User: The target is a pectinesterase inhibitor domain-containing protein from Juglandaceae.

Target: MKPSLKFFFCVLFTLFAIYQFRNVAEAQKVDLITSACDGTLYKDLCKKTLQSDPESRGATDIGVLAKVALQHASSQAKQIQGQLSKQKDKSAAFKDCNENYQDSSERLQDSLTSLKSKKYSDVLTWVSAAMSNSDSCEEGLKEMGKASPILSLSTTFSQLCSIVLALTNKLAGH

Starting binder: SVLERLEALLERFKAEFADNPDAVEYFEGKFEKYKNPDAPPSGRGRLRFRAASRNSPEYAEAARYQAEFWLIVIQ

The predicted pose of the binder on its target:
């Protein structure tokens, strides 16, 4: 029998095995984002955020998904700070909101460091503080009869923080 | 139930922060806002938590209660 026939079957078998492995890896990625997001209160925002980010699409563990969600929350807080700094109303209610979002940005940076070190309890603590600061800003505006110029942005920020909490809680074994 | 767990959490918070009525008022308000999103704003305790040192044990402990609150709510 010619050696080329034996080599031919070996190549076909290895190509088939590679194809099967690639299909399993692709299916696992889709299942990971869907599975992780189905445990959150904001499934559509979770999926949209993570699927839009190439680092999440390549992820093989929830730790990367939590990091991407946290980075998006941090970017949202910084965008809100930018909008508040342009606010012409310099009343105490808007000054308080600006201070709340400055603190939120700092808490989220601490959270990124803690997540890298797998200190999940610290991540839960500081993301929750950032989320409560957003609530305090909106409550303060409402208390003083002010319309919130950032309500849409702050709503998304709180939802991203909720997603980070759910994903980090899952990492912690809950 | 979620509400029973939040009520137990609130009682723990009130016991631990008994010396800080502004913090208690703030956390009670958070619980009431969860039960009734249209409830009027309440409490000025949020300024005390925000103004406290981020390194203070009191701020860190209050933040841990906030984490427990949100984790119960998001289940």
């Amino acid at each position: 029998m010619k050696p080329s026939l034996k080599f031919f079957f070996c190549v076909l078998f290895t190509l088939f095995a590679i194809y099967q492995f690639r299909n399993v890896a692709e299916a696992q990625k889709v299942d990971l984002i869907t599975s992780a997001c189905d445990g959150t209160l904001y499934k559509d925002l979770c999926k949209k955020t993570l699927q839009s980010d190439p680092e999440s699409r390549g992820a093989t563990d929830i730790g990367v998904l939590a990091k991407v969600a946290l980075q998006h929350a941090s970017s949202q807080a910084k965008q809100i700070q930018g909008q508040l700094s342009k606010q012409k109303d310099k009343s105490a209610a808007f000054k308080d909101c600006n201070e709340n979002y400055q603190d939120s940005s700092e808490r989220l940076q601490d959270s990124l460091t803690s997540l890298k070190s797998k200190k999940y309890s610290d991540v839960l603590t500081w993301v929750s503080a950032a989320m409560s600061n957003s609530d305090s800003c909106e409550e303060g505006l409402k208390e003083m009869g002010k319309a919130s110029p950032i309500l849409s942005l702050s709503t998304t920020f709180s939802q991203l923080c909720s997603i980070v909490l759910a994903l980090t809680n899952k990492l912690a074994g809950h | 139930s979620v509400l029973e767990r939040l009520e137990a959490l609130l009682e723990r918070f009130k016991a631990e922060f008994a010396d800080n009525p502004d913090a208690v008022e703030y956390f009670e308000g958070k619980f009431e806002k969860y039960k009734n999103p249209d409830a009027p704003p309440s409490g000025r305790g949020r300024l005390r938590f925000r103004a406290a040192s981020r390194n203070s044990p009191e701020y860190a402990e209050a933040a841990r209660y906030q984490a427990e609150f949100w984790l119960i709510v998001i289940q």

Advisor: All structures and binding effects here are predictions, not measurements.

User: The first binder mutant has R to M at position 50 and L to Y at 71. What happens?

Advisor: R50 forms salt bridges with target D96 and E99; L71 contacts target L124 and N169. The pair is predicted to destabilize the complex, so the starting binder remains the parent. M50 meets target N133, and Y71 trades target L124 for H174. Losing charge pairing probably hurts.

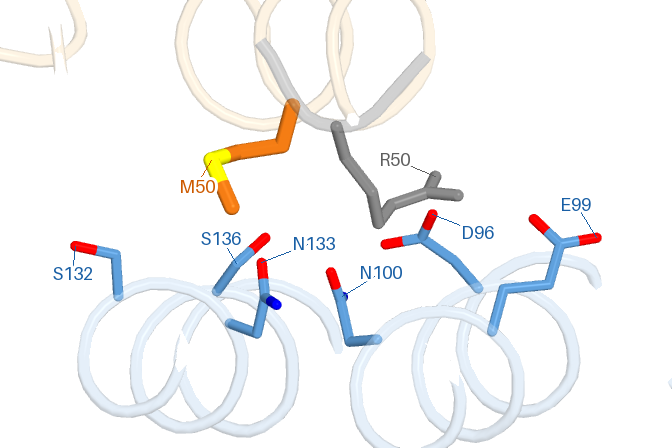
R to M at position 50 near target D96 and E99, with old side chain gray, new orange and target residues blue. Each close-up shows one of several predicted models, with close polar atoms joined by dashes; the discussion ignores those that don't recur across predictions.

User: And L to R at position 47, with A to K at 60?

Advisor: L47 contacts target D96; A60 grazes target T125 and W126. This mutant is predicted to stabilize the complex and becomes the parent. R47 lacks a steady partner, while K60 pairs with target D122 and lies against W126, the likelier benefit.

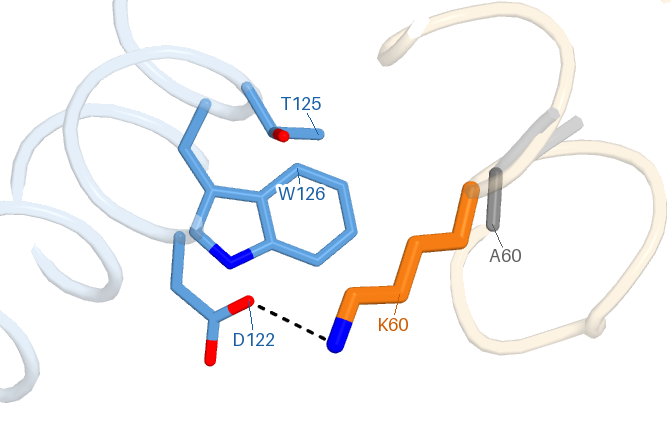
A to K at position 60, beside target D122 and W126.

User: G to K at position 45, R to K at 48 and A to G at 67?

Advisor: Only A67 has a steady partner, target L124. Strong destabilization is predicted. G67 only brushes target L124 and S128; glycine may weaken both packing and helix.

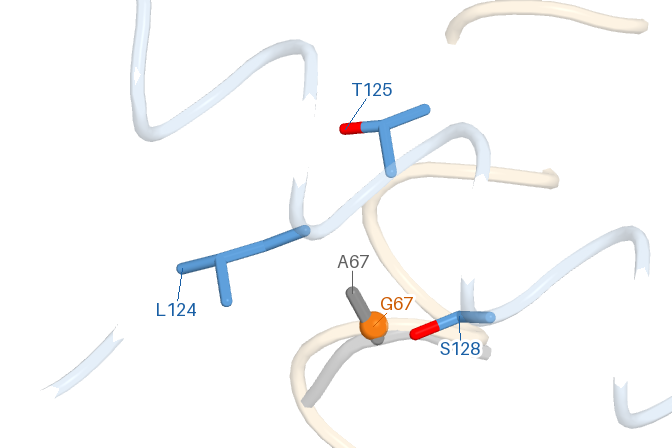
A to G at position 67, near target L124 and S128.

User: P to A at position 41 and R to D at 54?

Advisor: P41 contacts target K142 and E143; R54 pairs with target D103. The replacements are predicted to destabilize the complex. A41 keeps its partners, but D54 disengages, plausibly repelled by the target's acidic patch.

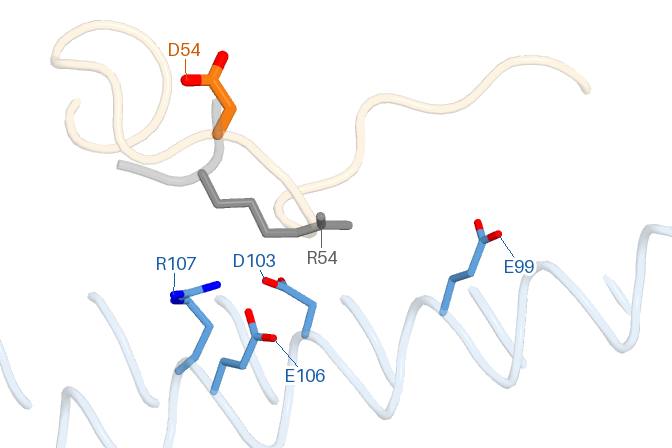
R to D at position 54, near target D103 and R107.

User: What about R to Y at position 44, R to V at 46 and L to N at 71?

Advisor: R44 has no steady partner, R46 grazes target S136, and L71 contacts target L124 and N169. The complex is predicted to be much less stable. Y44 hydrogen-bonds to target A92 and E143, but V46 disengages and N71 leaves target L124, suggesting lost hydrophobic packing.

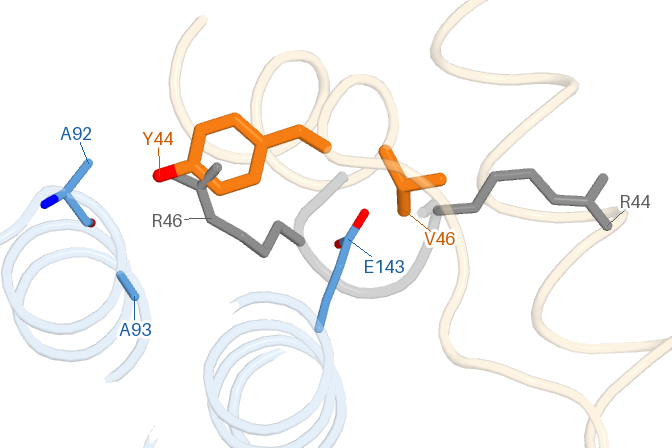
R to V at position 46 and R to Y at 44, old binder overlaid, near target A92 and E143.

User: Y to Q at position 26 and K to I at 33?

Advisor: Y26 skims target S132 and S136; K33 pairs with target E139. Together they are predicted to destabilize the complex. I33 still touches target E139 but cannot complement its charge, a likely cost.

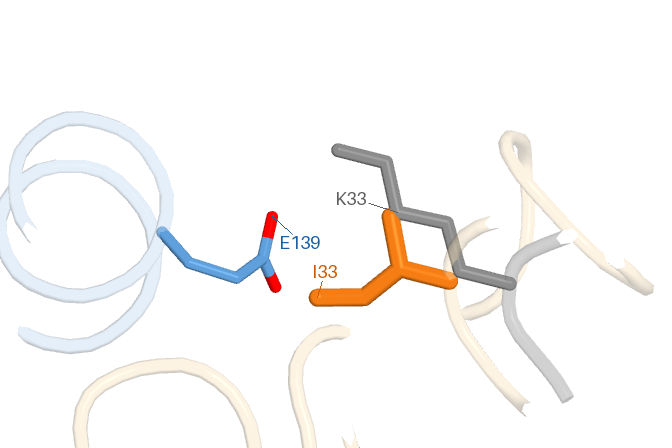
K to I at position 33, beside target E139.

User: Y to L at position 26, R to M at 46 and L to Y at 71?

Advisor: Y26 and R46 brush target S136; L71 contacts target L124 and N169. The prediction is marked destabilization. L26 disengages, M46 makes only glancing contact, and Y71 again abandons target L124, perhaps too bulky to fit there.

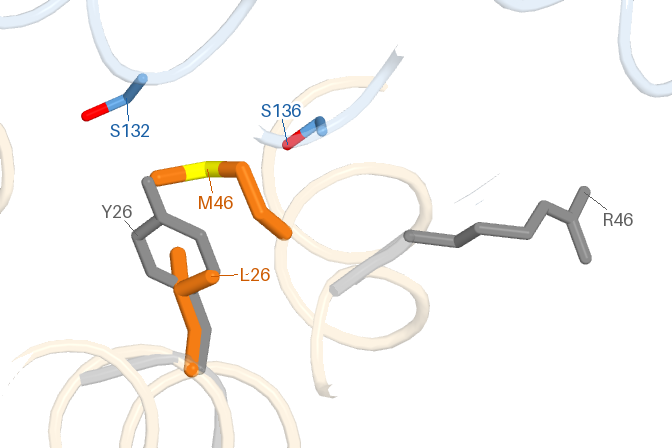
R to M at position 46 and Y to L at 26, old binder overlaid, near target S132 and S136.

User: R to Q at position 54, A to G at 67 and I to V at 74?

Advisor: R54 pairs with target D103, A67 contacts target L124, and I74 nestles against target L41, L165 and A166. This is predicted to destabilize the complex greatly. Q54 disengages, while G67 and V74 hardly reach the target, probably sacrificing charge pairing and packing together.

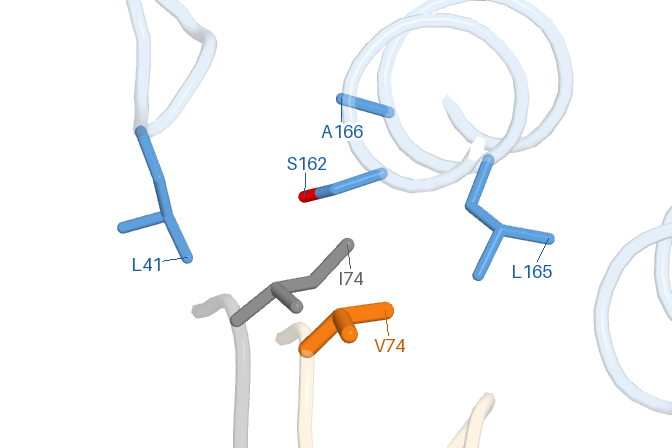
I to V at position 74, near target L41, L165 and A166.

User: R to K at position 46 and W to Q at 70?

Advisor: R46 touches the target lightly; W70 covers target S128, M131, D135 and L165 and hydrogen-bonds to S132. Predicted stability is about unchanged, so the parent stays. K46 pairs with target E139, possibly offsetting Q70's smaller footprint on target M131 and L165.

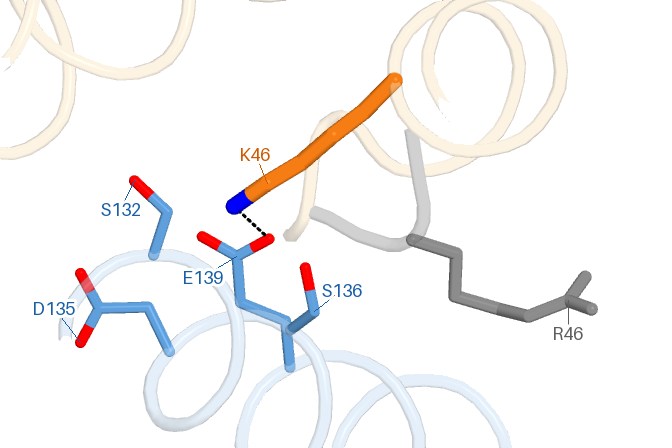
R to K at position 46, old binder overlaid, near target S136 and E139.

User: R to M at position 46 and R to H at 48?

Advisor: Neither arginine engages the target firmly. The complex is predicted to be about as stable, and the parent stays. M46 meets target N133 and H48 has no steady partner, suggesting tolerant positions.

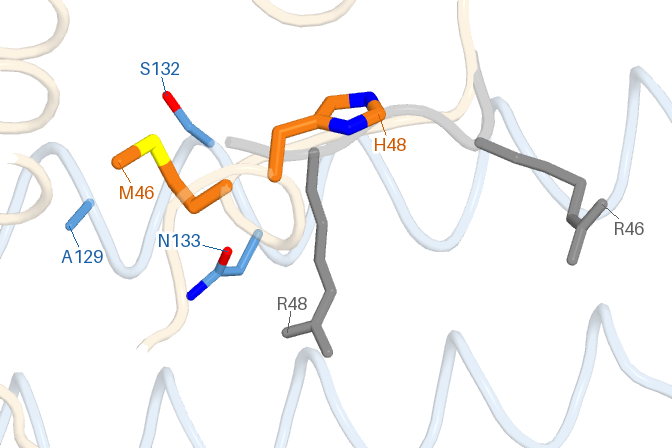
R to M at position 46 and R to H at 48, old binder overlaid, near target N133.

User: How about R to Y at position 44 and W to Y at 70?

Advisor: R44 lacks steady contact; W70 covers the patch around target M131. These replacements are predicted to stabilize the complex and carry forward. Y44 hydrogen-bonds to target D135 and contacts E139, probably extending the interface, while Y70 preserves most of tryptophan's contacts.

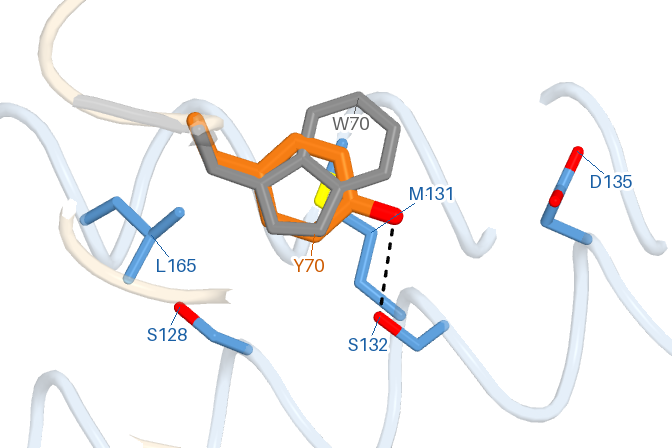
W to Y at position 70, near target M131, S132 and L165.

User: K to R at position 33 and K to Y at 60?

Advisor: The lysines pair with target E139 and D122, respectively. Destabilization is predicted. R33 keeps its salt bridge, whereas Y60 offers target D122 only a hydrogen bond, so the missing charge may be responsible.

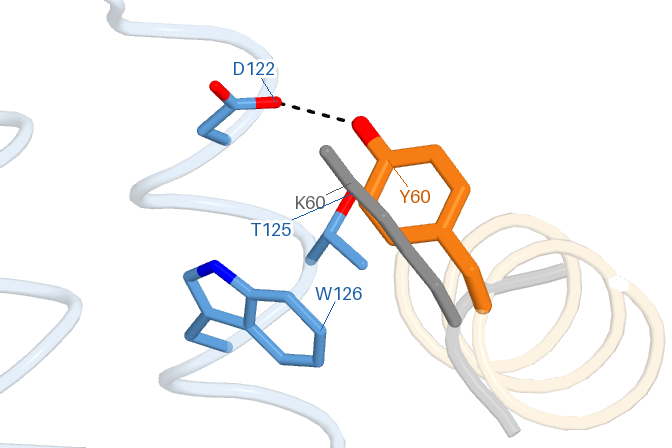
K to Y at position 60, near target D122 and W126.

User: Y to R at position 44 and I to L at 74?

Advisor: Y44 contacts target D135 and E139; I74 contacts target L41, L165 and A166. This mutant is predicted to destabilize the complex. R44 merely grazes target E143, and L74 exchanges target L165 and A166 for M131 and S162. Either loss could matter.

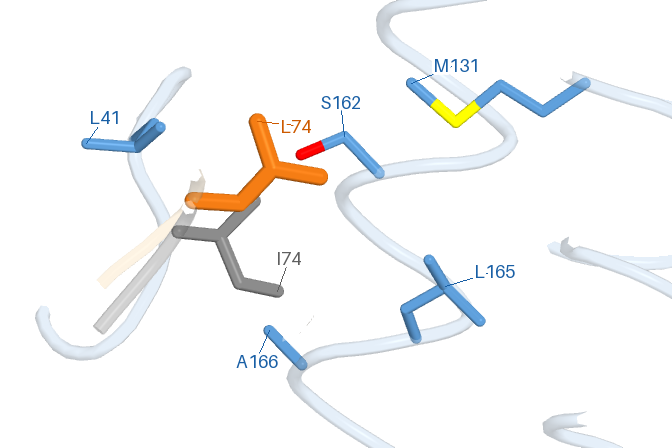
I to L at position 74, near target L41, M131 and L165.

User: F to I at position 49 and K to R at 60?

Advisor: F49 has no steady partner; K60 engages target D122 and W126. Predicted stability hardly moves, leaving the parent in place. R60 keeps both contacts, suggesting either positive residue serves.

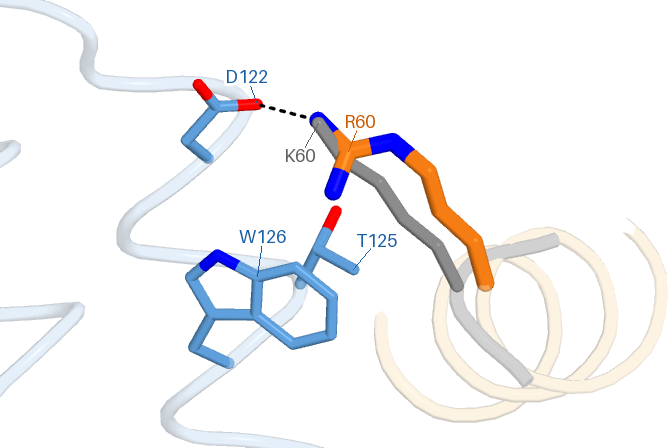
K to R at position 60, beside target D122 and W126.

User: R to K at position 54, E to L at 58 and A to M at 63?

Advisor: R54 pairs with target D103, E58 lacks steady contact, and A63 skims target T125, S128 and A129. The trio is predicted to destabilize the complex. M63 engages target S128 and A129, but K54 loses target D103 while bonding to R107 through its backbone. Charge alone may not suffice.

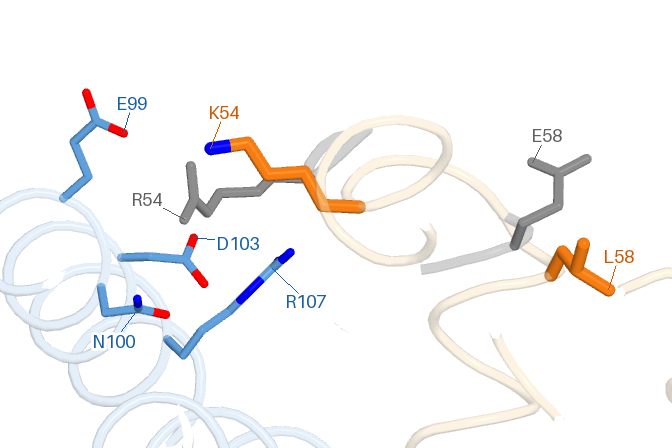
R to K at position 54 and E to L at 58, with target D103 and R107.

User: Y to F at position 26, G to V at 45 and E to L at 58?

Advisor: Y26 hydrogen-bonds to target S132 and S136, G45 brushes target S136, E139 and E143, and E58 lacks a partner. Stabilization is predicted, making this the parent. F26 only grazes target S132; V45 and L58 make no steady contact. Binder S42 and R46 gain hydrogen bonds, but the contacts do not clearly explain the result.

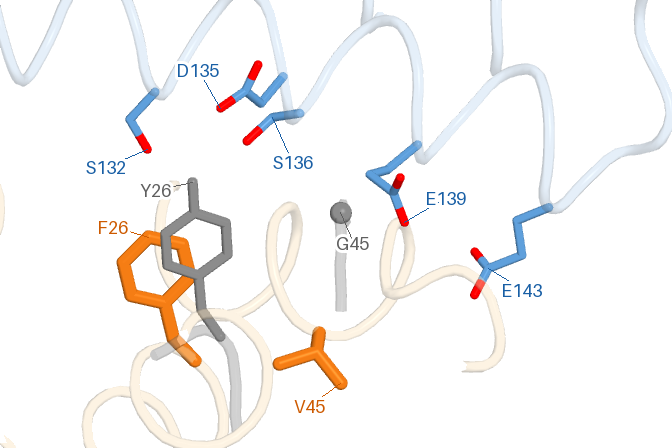
Y to F at position 26 and G to V at 45, near target S132 and S136.

User: S to A at position 42, Y to E at 44 and R to E at 64?

Advisor: The S42 and Y44 backbones hydrogen-bond to target E139 and E143, respectively; R64 contacts target T125. The mutant is predicted to stabilize the complex and is kept. Those contacts persist, while binder P41 reaches target E139 and binder R46 bonds to target S132, perhaps reflecting closer seating.

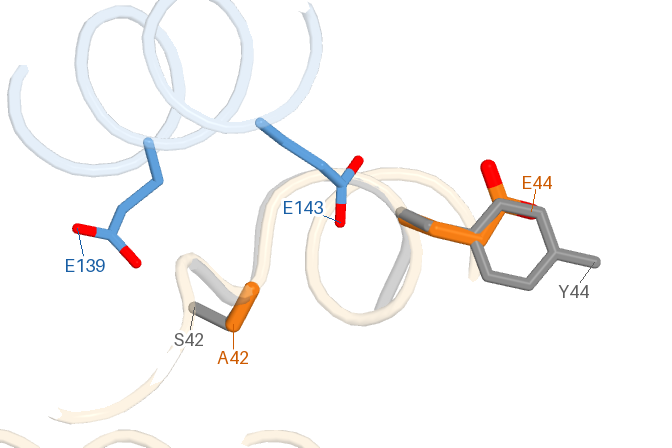
S to A at position 42 and Y to E at 44, near target E139 and E143.

User: Which design is best, and what does this target want?

Advisor: That last mutant, predicted to form a far more stable complex than the starting binder: SVLERLEALLERFKAEFADNPDAVEFFEGKFEKYKNPDAPPAGEVRRRFRAASRNSPLYKEAAEYQAEFYLIVIQ

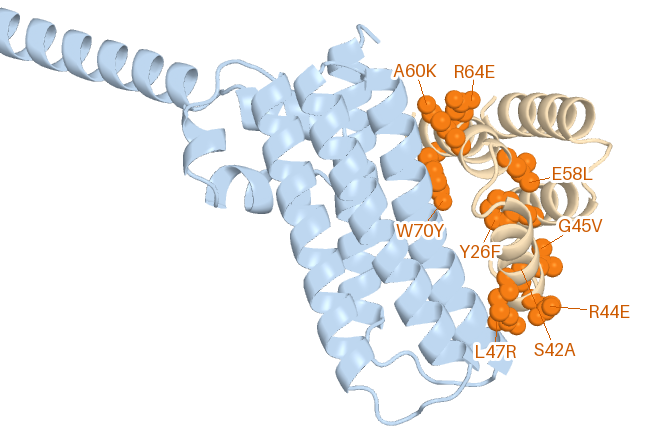
The final complex, target pale blue and binder pale orange, with changed side chains as orange spheres.

The predictions favor positive binder residues facing target acids: K33 at target E139, R50 at target D96 and E99, and K60 or R60 at target D122. They also favor snug packing from binder A67, aromatic Y70, L71 and I74 across target L41, L124, M131 and L165. Hydrogen bonds complete the interface, from binder Y59 and Q66 to target D103 and S132, and from the binder backbone at 42 to 44 to target E139 and E143.

They disfavor removing those charges, glycine at 67, tyrosine or asparagine at 71, valine or leucine at 74, and replacing binder R54, although it has no steady contact in the final complex. Every mutant combines replacements, so these individual preferences remain inferences.